A tryptophan on one of the target's strands is the most distinctive residue of this site, which also includes a tyrosine, a methionine and several charged side chains. The target is a DUF4440 domain-containing protein from Hypocreales, possibly a single domain of it, and the binder is a helical minibinder of 87 residues. All structures and outcomes here are computed, and none has been tested at the bench.

Target sequence: MGEPKKGTILARNKEGTLEASALLWRALTSDKPETFRKYVTKDAVLAEPDRRVYSPKTEPTLDEYIEDDYEPWTAYKIHGEPEFVEIDMMASALTYRVTAWKLKGGEMVATEGWCSSVFRQGPGGDWRCCCHHMAKI

Starting binder: MSEYRELLEIVMEIMRDPEFNEDELERKIRQVVKNNPIEEVEEFLRSWIKAMRKAAGDSGDDDLDEDIEFLEEAYDIVERLREERDR

Structure prediction before any mutation:
Amino acid sequence: MGEPKKGTILARNKEGTLEASALLWRALTSDKPETFRKYVTKDAVLAEPDRRVYSPKTEPTLDEYIEDDYEPWTAYKIHGEPEFVEIDMMASALTYRVTAWKLKGGEMVATEGWCSSVFRQGPGGDWRCCCHHMAKI
Amino acid sequence: MSEYRELLEIVMEIMRDPEFNEDELERKIRQVVKNNPIEEVEEFLRSWIKAMRKAAGDSGDDDLDEDIEFLEEAYDIVERLREERDR
């Protein structure tokens, strides 16, 4: 049992989506805005656990937020297997539970939440996040 | 960025890779202790283990148990290295 049973295109899209989710979280844990821009689309929407939403249309914009005000997560743990949804051949979503920590005043402070992350496949076959919502439990 | 960036990257690598072995952990911890005051590394690990135990208790499941065990192993290595220094 070392091979996928079926749907090589679907299996590849799920694998690409899971890889893009890992790269999204590399961006969310990075203090470098260029890492975020590499793995998240320019038109993305980010909904934070404090109920603030950032996009190209908000004030501050997502770009401004990531550049000026974003406080990266220090660490995270995704619990179990993310639930995969194929939206179409070039769009997908993952839903999963996460625990994430921020270092605040020398103390690791946990936030537990449900995440939904939406991905689009680009012309080169790469998947990037276009919507990420972390809802605090 | 915190002086503990190396340690954070090592611990995140462990949390993502359950096949990470103890010999490699010790090698990387020795690197961290070379570049950082050992007492501060020890304090940081203790603080994070406490935070992870609290999160595990609040969630009511054991998803973090293996990660806590790896962090506790890292702490034990640092404590041993500090004791070796103090002899």

The tryptophan is the target's Trp101, and the binder approaches the site with helices 1, 3 and 4 and a loop. Each candidate carries one mutation and is compared with the template, the best design up to that point.

What does Ala51→Asp do in the binder's helix 3?

Prediction: The candidate is inferior by the score and is dropped. Alanine rests against the target's Met108. Aspartate keeps that contact and adds hydrogen bonds to the target's Trp101 and Ala110 backbone, but binder Leu64 loses Trp101 and binder Arg5 loses its salt bridge to target Asp31. The new bonds may not repay the cost of stripping water from a charged group.

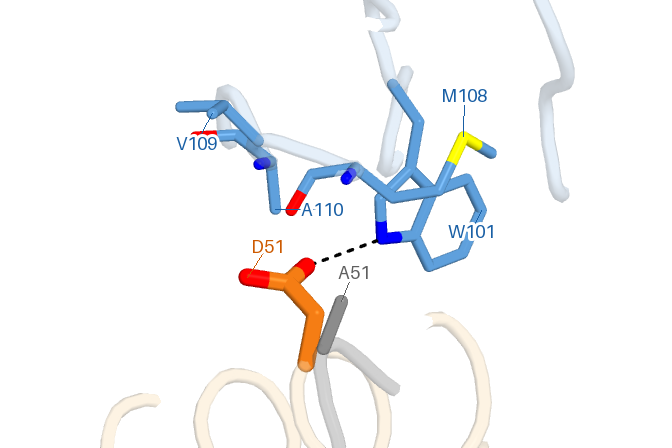
Ala51→Asp beside the target's Trp101, Met108 and Ala110, with the old side chain gray, the new one orange and target residues blue. Dashes in these pictures mark polar contacts in a single prediction; the text counts only contacts that most of the models share.

How does Ala51→Arg compare at the same position?

Prediction: By the score it is far inferior, and alanine stays. The complex can no longer be modelled with confidence, so there are no new contacts to read. With both charges faring badly, the surface around the target's Met108 probably prefers an uncharged partner.

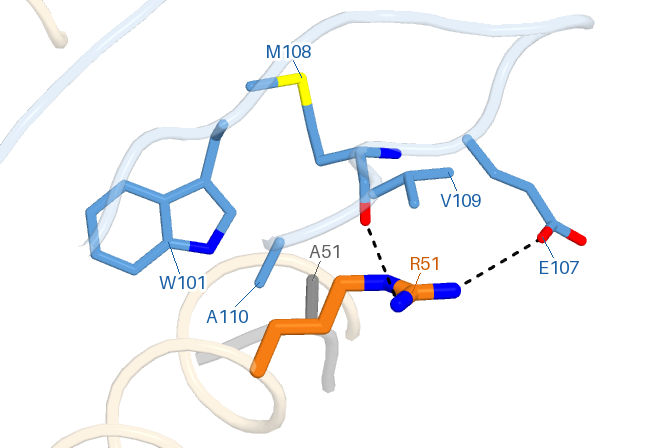
Ala51→Arg with the target's Trp101, Glu107, Met108 and Ala110.

What comes of Met15→Trp in helix 1?

Prediction: The score is essentially unchanged, and the template keeps methionine. In this template Met15 only grazes the target's Tyr76, Lys77 and Trp101, whereas tryptophan lies against Lys77. Binder Tyr4 and Phe44 pick up contacts too, while binder Leu64 loses the target's Trp101. There seems to be room for a large ring, with no net benefit.

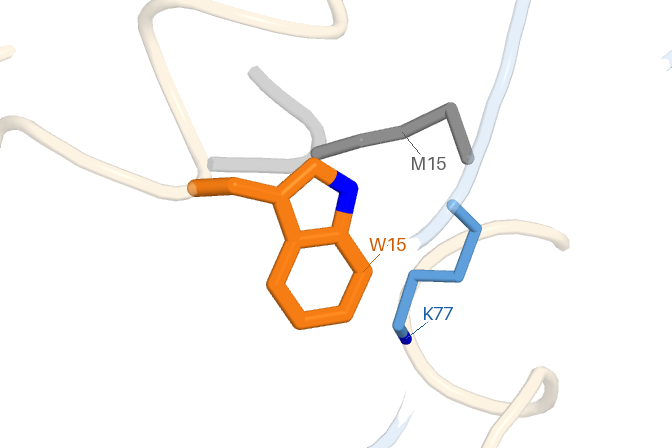
Met15→Trp near the target's Lys77, with the old binder laid onto the new pose.

What happens with Trp48→Ile in helix 3?

Prediction: This candidate is far inferior by the score and is discarded. The binder's tryptophan covers the target's Ala75 and Met108, and with isoleucine no reliable binding arrangement emerges. A short, branched side chain presumably cannot span the nonpolar surface that the broad ring does.

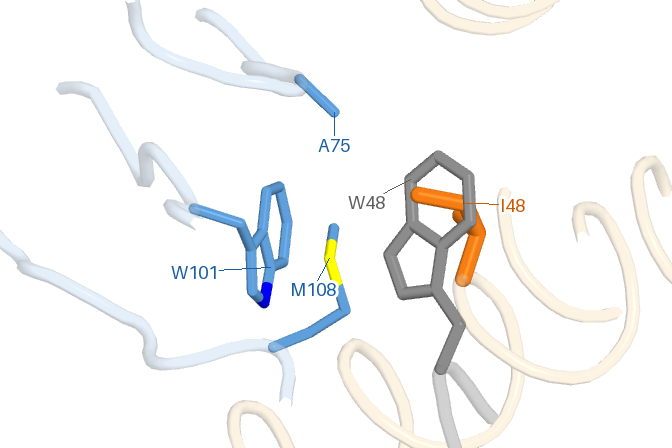
Trp48→Ile with the target's Ala75, Trp101 and Met108.

And Ala55→Ser, further along that helix?

Prediction: The score puts it about level with the template, which stays as it is. Alanine lightly touches the target's Thr99, Trp101 and Ala110, and serine does the same while also brushing Glu112. The added hydroxyl is small and finds no hydrogen bond to the target, which may be why so little changes.

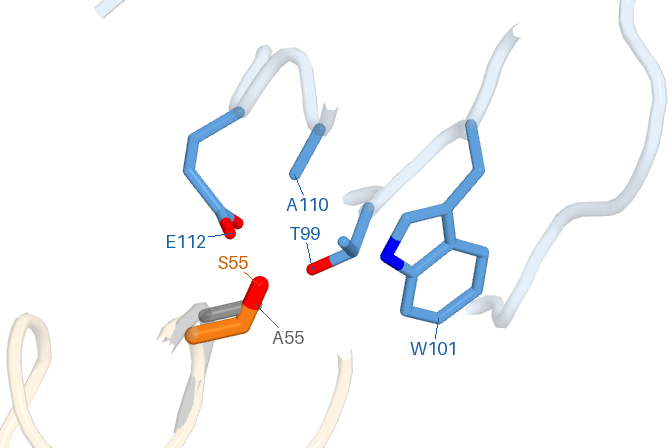
Ala55→Ser among the target's Thr99, Trp101, Ala110 and Glu112.

What is the effect of Lys54→Arg, next door in helix 3?

Prediction: The candidate is superior by the score and becomes the template. Lysine has no consistent contact with the target, while arginine just reaches the target's Glu107 and Met108. A positive group near the glutamate could help, but no salt bridge forms there, and binder Arg5 loses the one it had with target Asp31. The contacts do not really explain the gain.

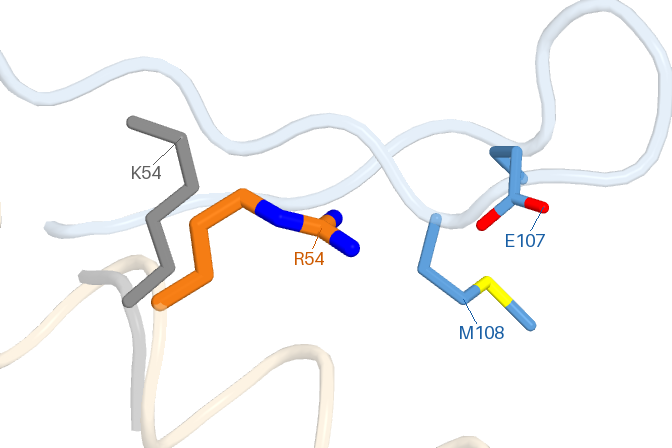
Lys54→Arg near the target's Glu107 and Met108.

Back in helix 1, how does Met15→Val fare?

Prediction: It is far inferior by the score, so methionine remains. In the current template, Met15 lies against the target's Lys77 and Trp101, and its backbone hydrogen-bonds to Lys77. Valine makes only glancing contact with Lys77, and new contacts between binder Arg16 and target Tyr76 do not compensate. Since tryptophan is tolerated here, the position seems to need reach more than one particular shape.

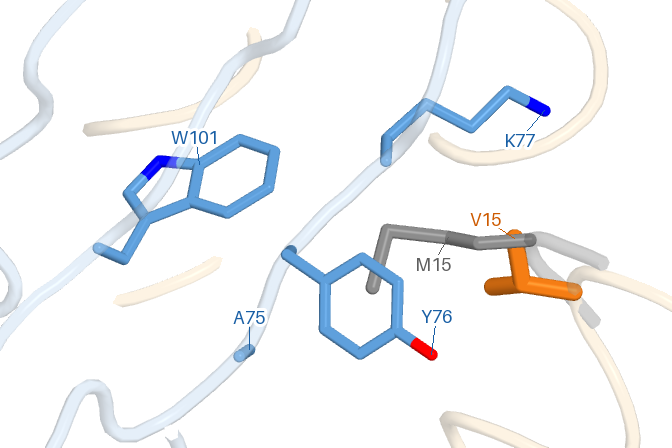
Met15→Val with the target's Ala75, Tyr76, Lys77 and Trp101.

What about Arg16→Val, one residue along?

Prediction: By the score this candidate is superior, and Val16 is carried forward. Arginine hardly meets the target's Tyr76, while valine sits against it, although binder Met1 loses contact with target Leu103. A compact nonpolar group probably settles against the tyrosine more readily than a long, flexible, charged one.

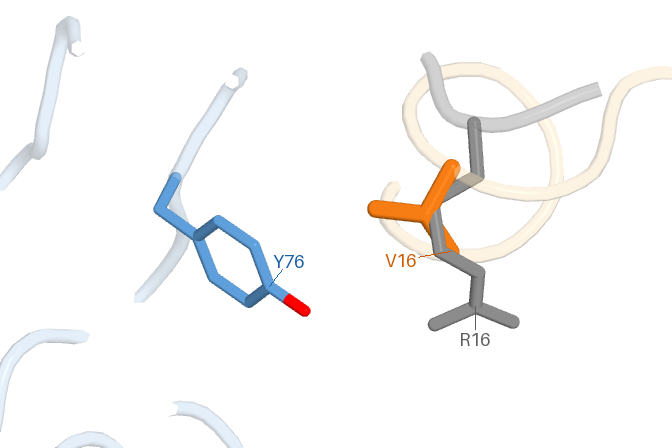
Arg16→Val beside the target's Tyr76.

How does the design respond to Asp67→Phe in helix 4?

Prediction: The result is far inferior by the score, and aspartate is retained. Asp67 touches the target's Lys77 and forms a salt bridge with it. With phenylalanine, the binder's placement becomes uncertain. Losing the charge pair is a likely cause, though the ring's bulk could also contribute.

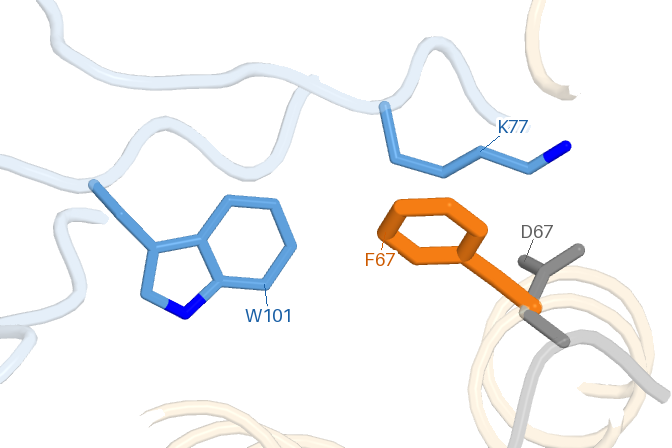
Asp67→Phe with the target's Lys77 and Trp101.

What does Leu64→Met change in the same helix?

Prediction: The score hardly moves, and leucine stays. Both side chains nestle against the target's Lys77, His79 and Trp101, though with methionine, binder Asp63 loses its salt bridge to target Arg97. Two nonpolar side chains of similar size appear to do this job about equally well.

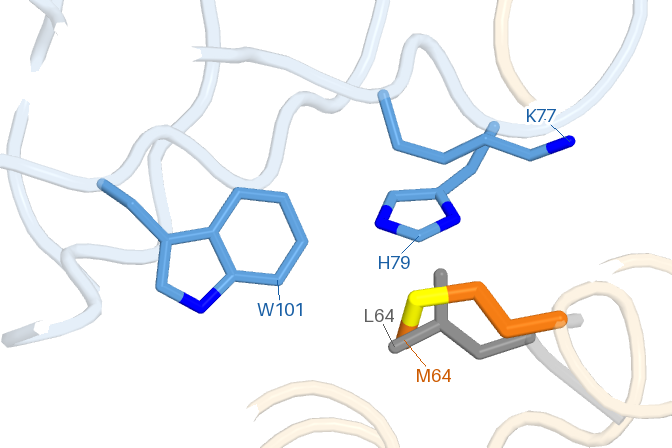
Leu64→Met against the target's Lys77, His79 and Trp101.

Where does Ala55→Leu leave the design?

Prediction: It is far inferior by the score and goes no further. Alanine by now rests on the target's Trp101. Leucine meets Thr99 and Glu112 instead, the binder shifts, and its Met15 loses both the backbone hydrogen bond to target Lys77 and its packing on Lys77 and Trp101. The larger side chain seems to lever the binder out of place.

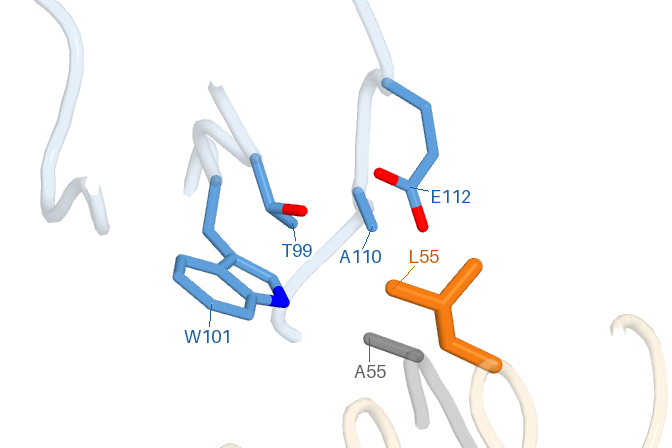
Ala55→Leu with the target's Thr99, Trp101, Ala110 and Glu112.

What follows from Val16→Phe in helix 1?

Prediction: The score ranks this candidate far inferior, and the template keeps valine. Phenylalanine touches the target's Tyr76 as valine does, and binder Arg54 even gains a salt bridge to target Glu107. The ring may be too bulky, but the contacts themselves offer no explanation.

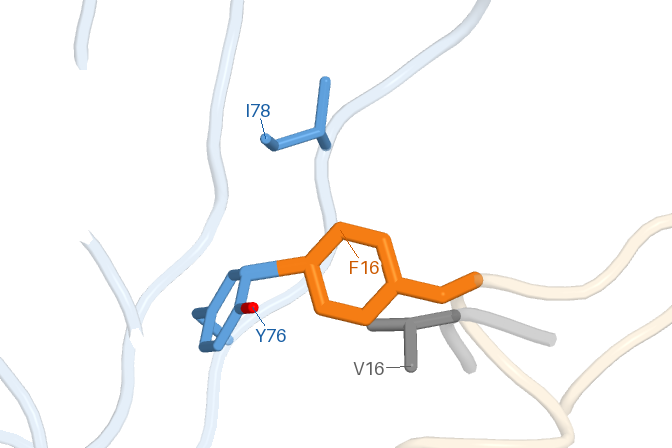
Val16→Phe near the target's Tyr76 and Ile78.

How does Asp61→Leu play out in the binder's loop?

Prediction: This candidate is superior by the score and takes over as the template. Aspartate forms a salt bridge with the target's Arg97 but also sits close to the like-charged Glu112. Leucine lies against His79 and Arg97 instead. Binder Asp63 trades its own bridge to Arg97 for a hydrogen bond to the target's Gly80 backbone, and binder Leu64 loses Trp101. Relief from repulsion and the new packing plausibly outweigh these losses.

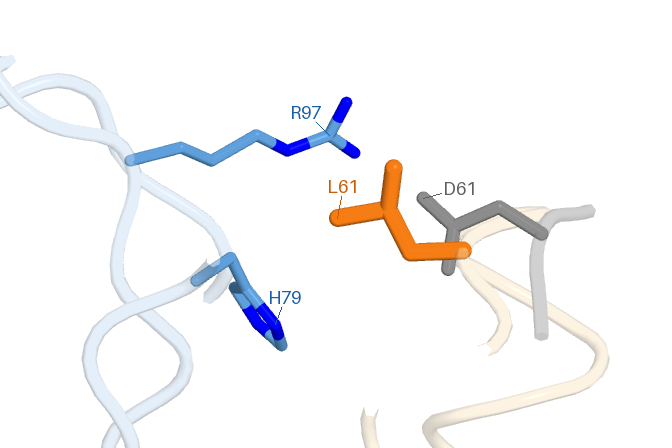
Asp61→Leu beside the target's His79 and Arg97.

What does Val16→Tyr bring to helix 1?

Prediction: It proves far inferior by the score, so valine stays. Where valine packs against the target's Tyr76, tyrosine hydrogen-bonds to that residue's backbone and leans on Lys77. Binder Met15 loses its packing on both and its backbone hydrogen bond to Lys77. Together with phenylalanine, this suggests that aromatic rings are too large here.

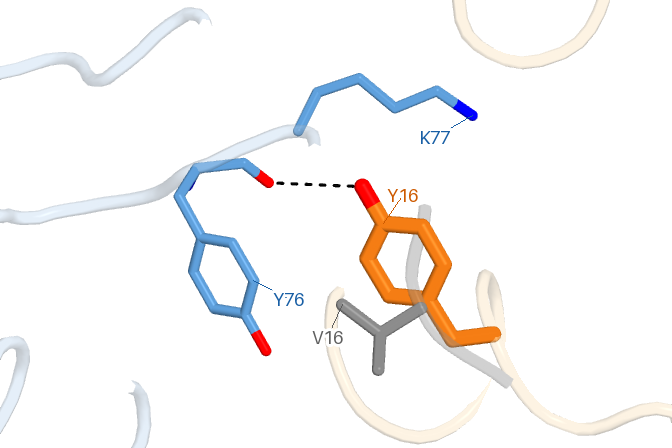
Val16→Tyr with the target's Tyr76 and Lys77.

Returning to helix 3, what does Ala51→Tyr do?

Prediction: By the score it is superior, and Tyr51 joins the template. Like alanine, tyrosine contacts the target's Met108, and neighboring binder Met52 regains contact with target Trp101. Aromatic rings often pair well with methionine, and this one offers more surface without a charge. Although the template has changed since aspartate and arginine were tried, charge looks a likelier obstacle here than size.

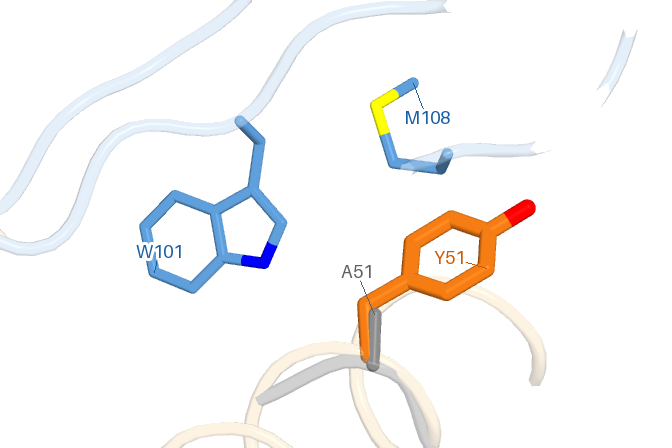
Ala51→Tyr beside the target's Trp101 and Met108.

What is the outcome of Phe44→Ile, earlier in helix 3?

Prediction: The candidate is far inferior by the score and is set aside. Phe44 has no persistent target contact in this template, yet with isoleucine the complex cannot be placed with any certainty. Interface contacts do not account for this. The ring may support the binder's own fold or brace nearby residues.

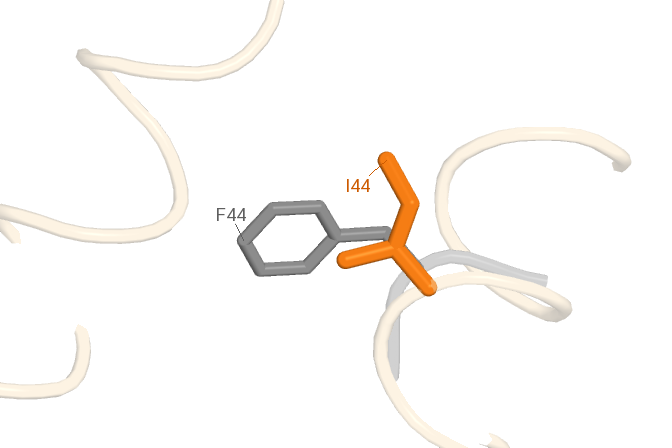
Phe44→Ile laid onto the earlier design's pose, with no target residue close enough to draw.

How does Ala55→Phe fare in that helix?

Prediction: This one is far inferior by the score, and alanine is kept. Phenylalanine extends beyond alanine's contact with the target's Trp101 to Thr99, Ala110 and Glu112. Despite some gains elsewhere, binder Met15, Trp48 and Leu61 lose their packing on target Tyr76, Trp101 and Arg97, respectively. With serine tolerated and leucine not, the likely lesson is that only a small side chain fits.

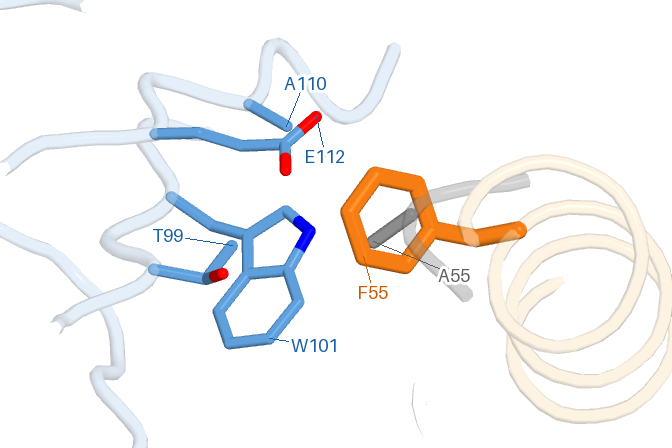
Ala55→Phe among the target's Thr99, Trp101, Ala110 and Glu112.

The best design overall carries Arg16→Val/Ala51→Tyr/Lys54→Arg/Asp61→Leu. It is far superior to the starting binder by the score, and its interface is predicted with confidence.

Final binder: MSEYRELLEIVMEIMVDPEFNEDELERKIRQVVKNNPIEEVEEFLRSWIKYMRRAAGDSGLDDLDEDIEFLEEAYDIVERLREERDR

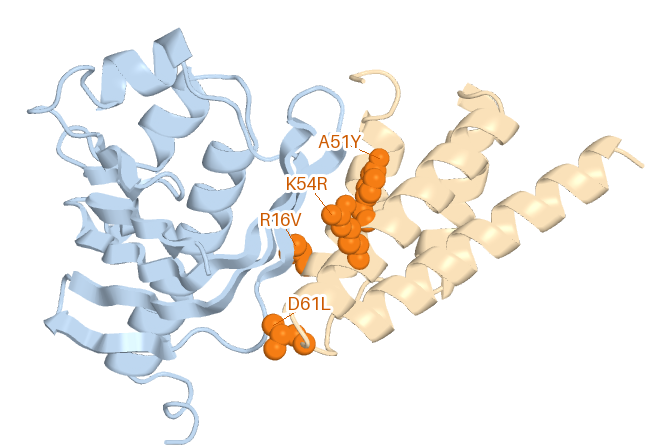
The whole final complex, with the target pale blue, the binder pale orange and the side chains that differ from the start as orange spheres.

The predictions favor a largely nonpolar surface around the target's Trp101, supplied by binder Met15, Trp48, Met52 and Ala55. Position 48 does best with its broad ring, which also covers target Thr74, Ala75 and Met108. Position 15 needs a long side chain, position 55 a small one, and position 51 favors tyrosine against Met108. Binder Leu8, Met12 and a compact Val16 extend the packing along the target strand from Thr74 to Tyr76.

Around the target's Lys77, His79 and Arg97, the models favor a mix of binder side chains: an acid at 67 paired with the lysine, Asp63 hydrogen-bonded to the histidine, leucine or methionine at 64, and leucine at 61. Phe44 and Arg54 are also preferred, though their contacts do not show why.

The changes predicted to do harm are charges at binder position 51, bulk at 55, aromatic rings at 16, short branched replacements at 15, 44 or 48, and a ring in place of the acid at 67. An extra hydrogen bond or salt bridge is not enough to rescue a side chain that otherwise suits its position poorly.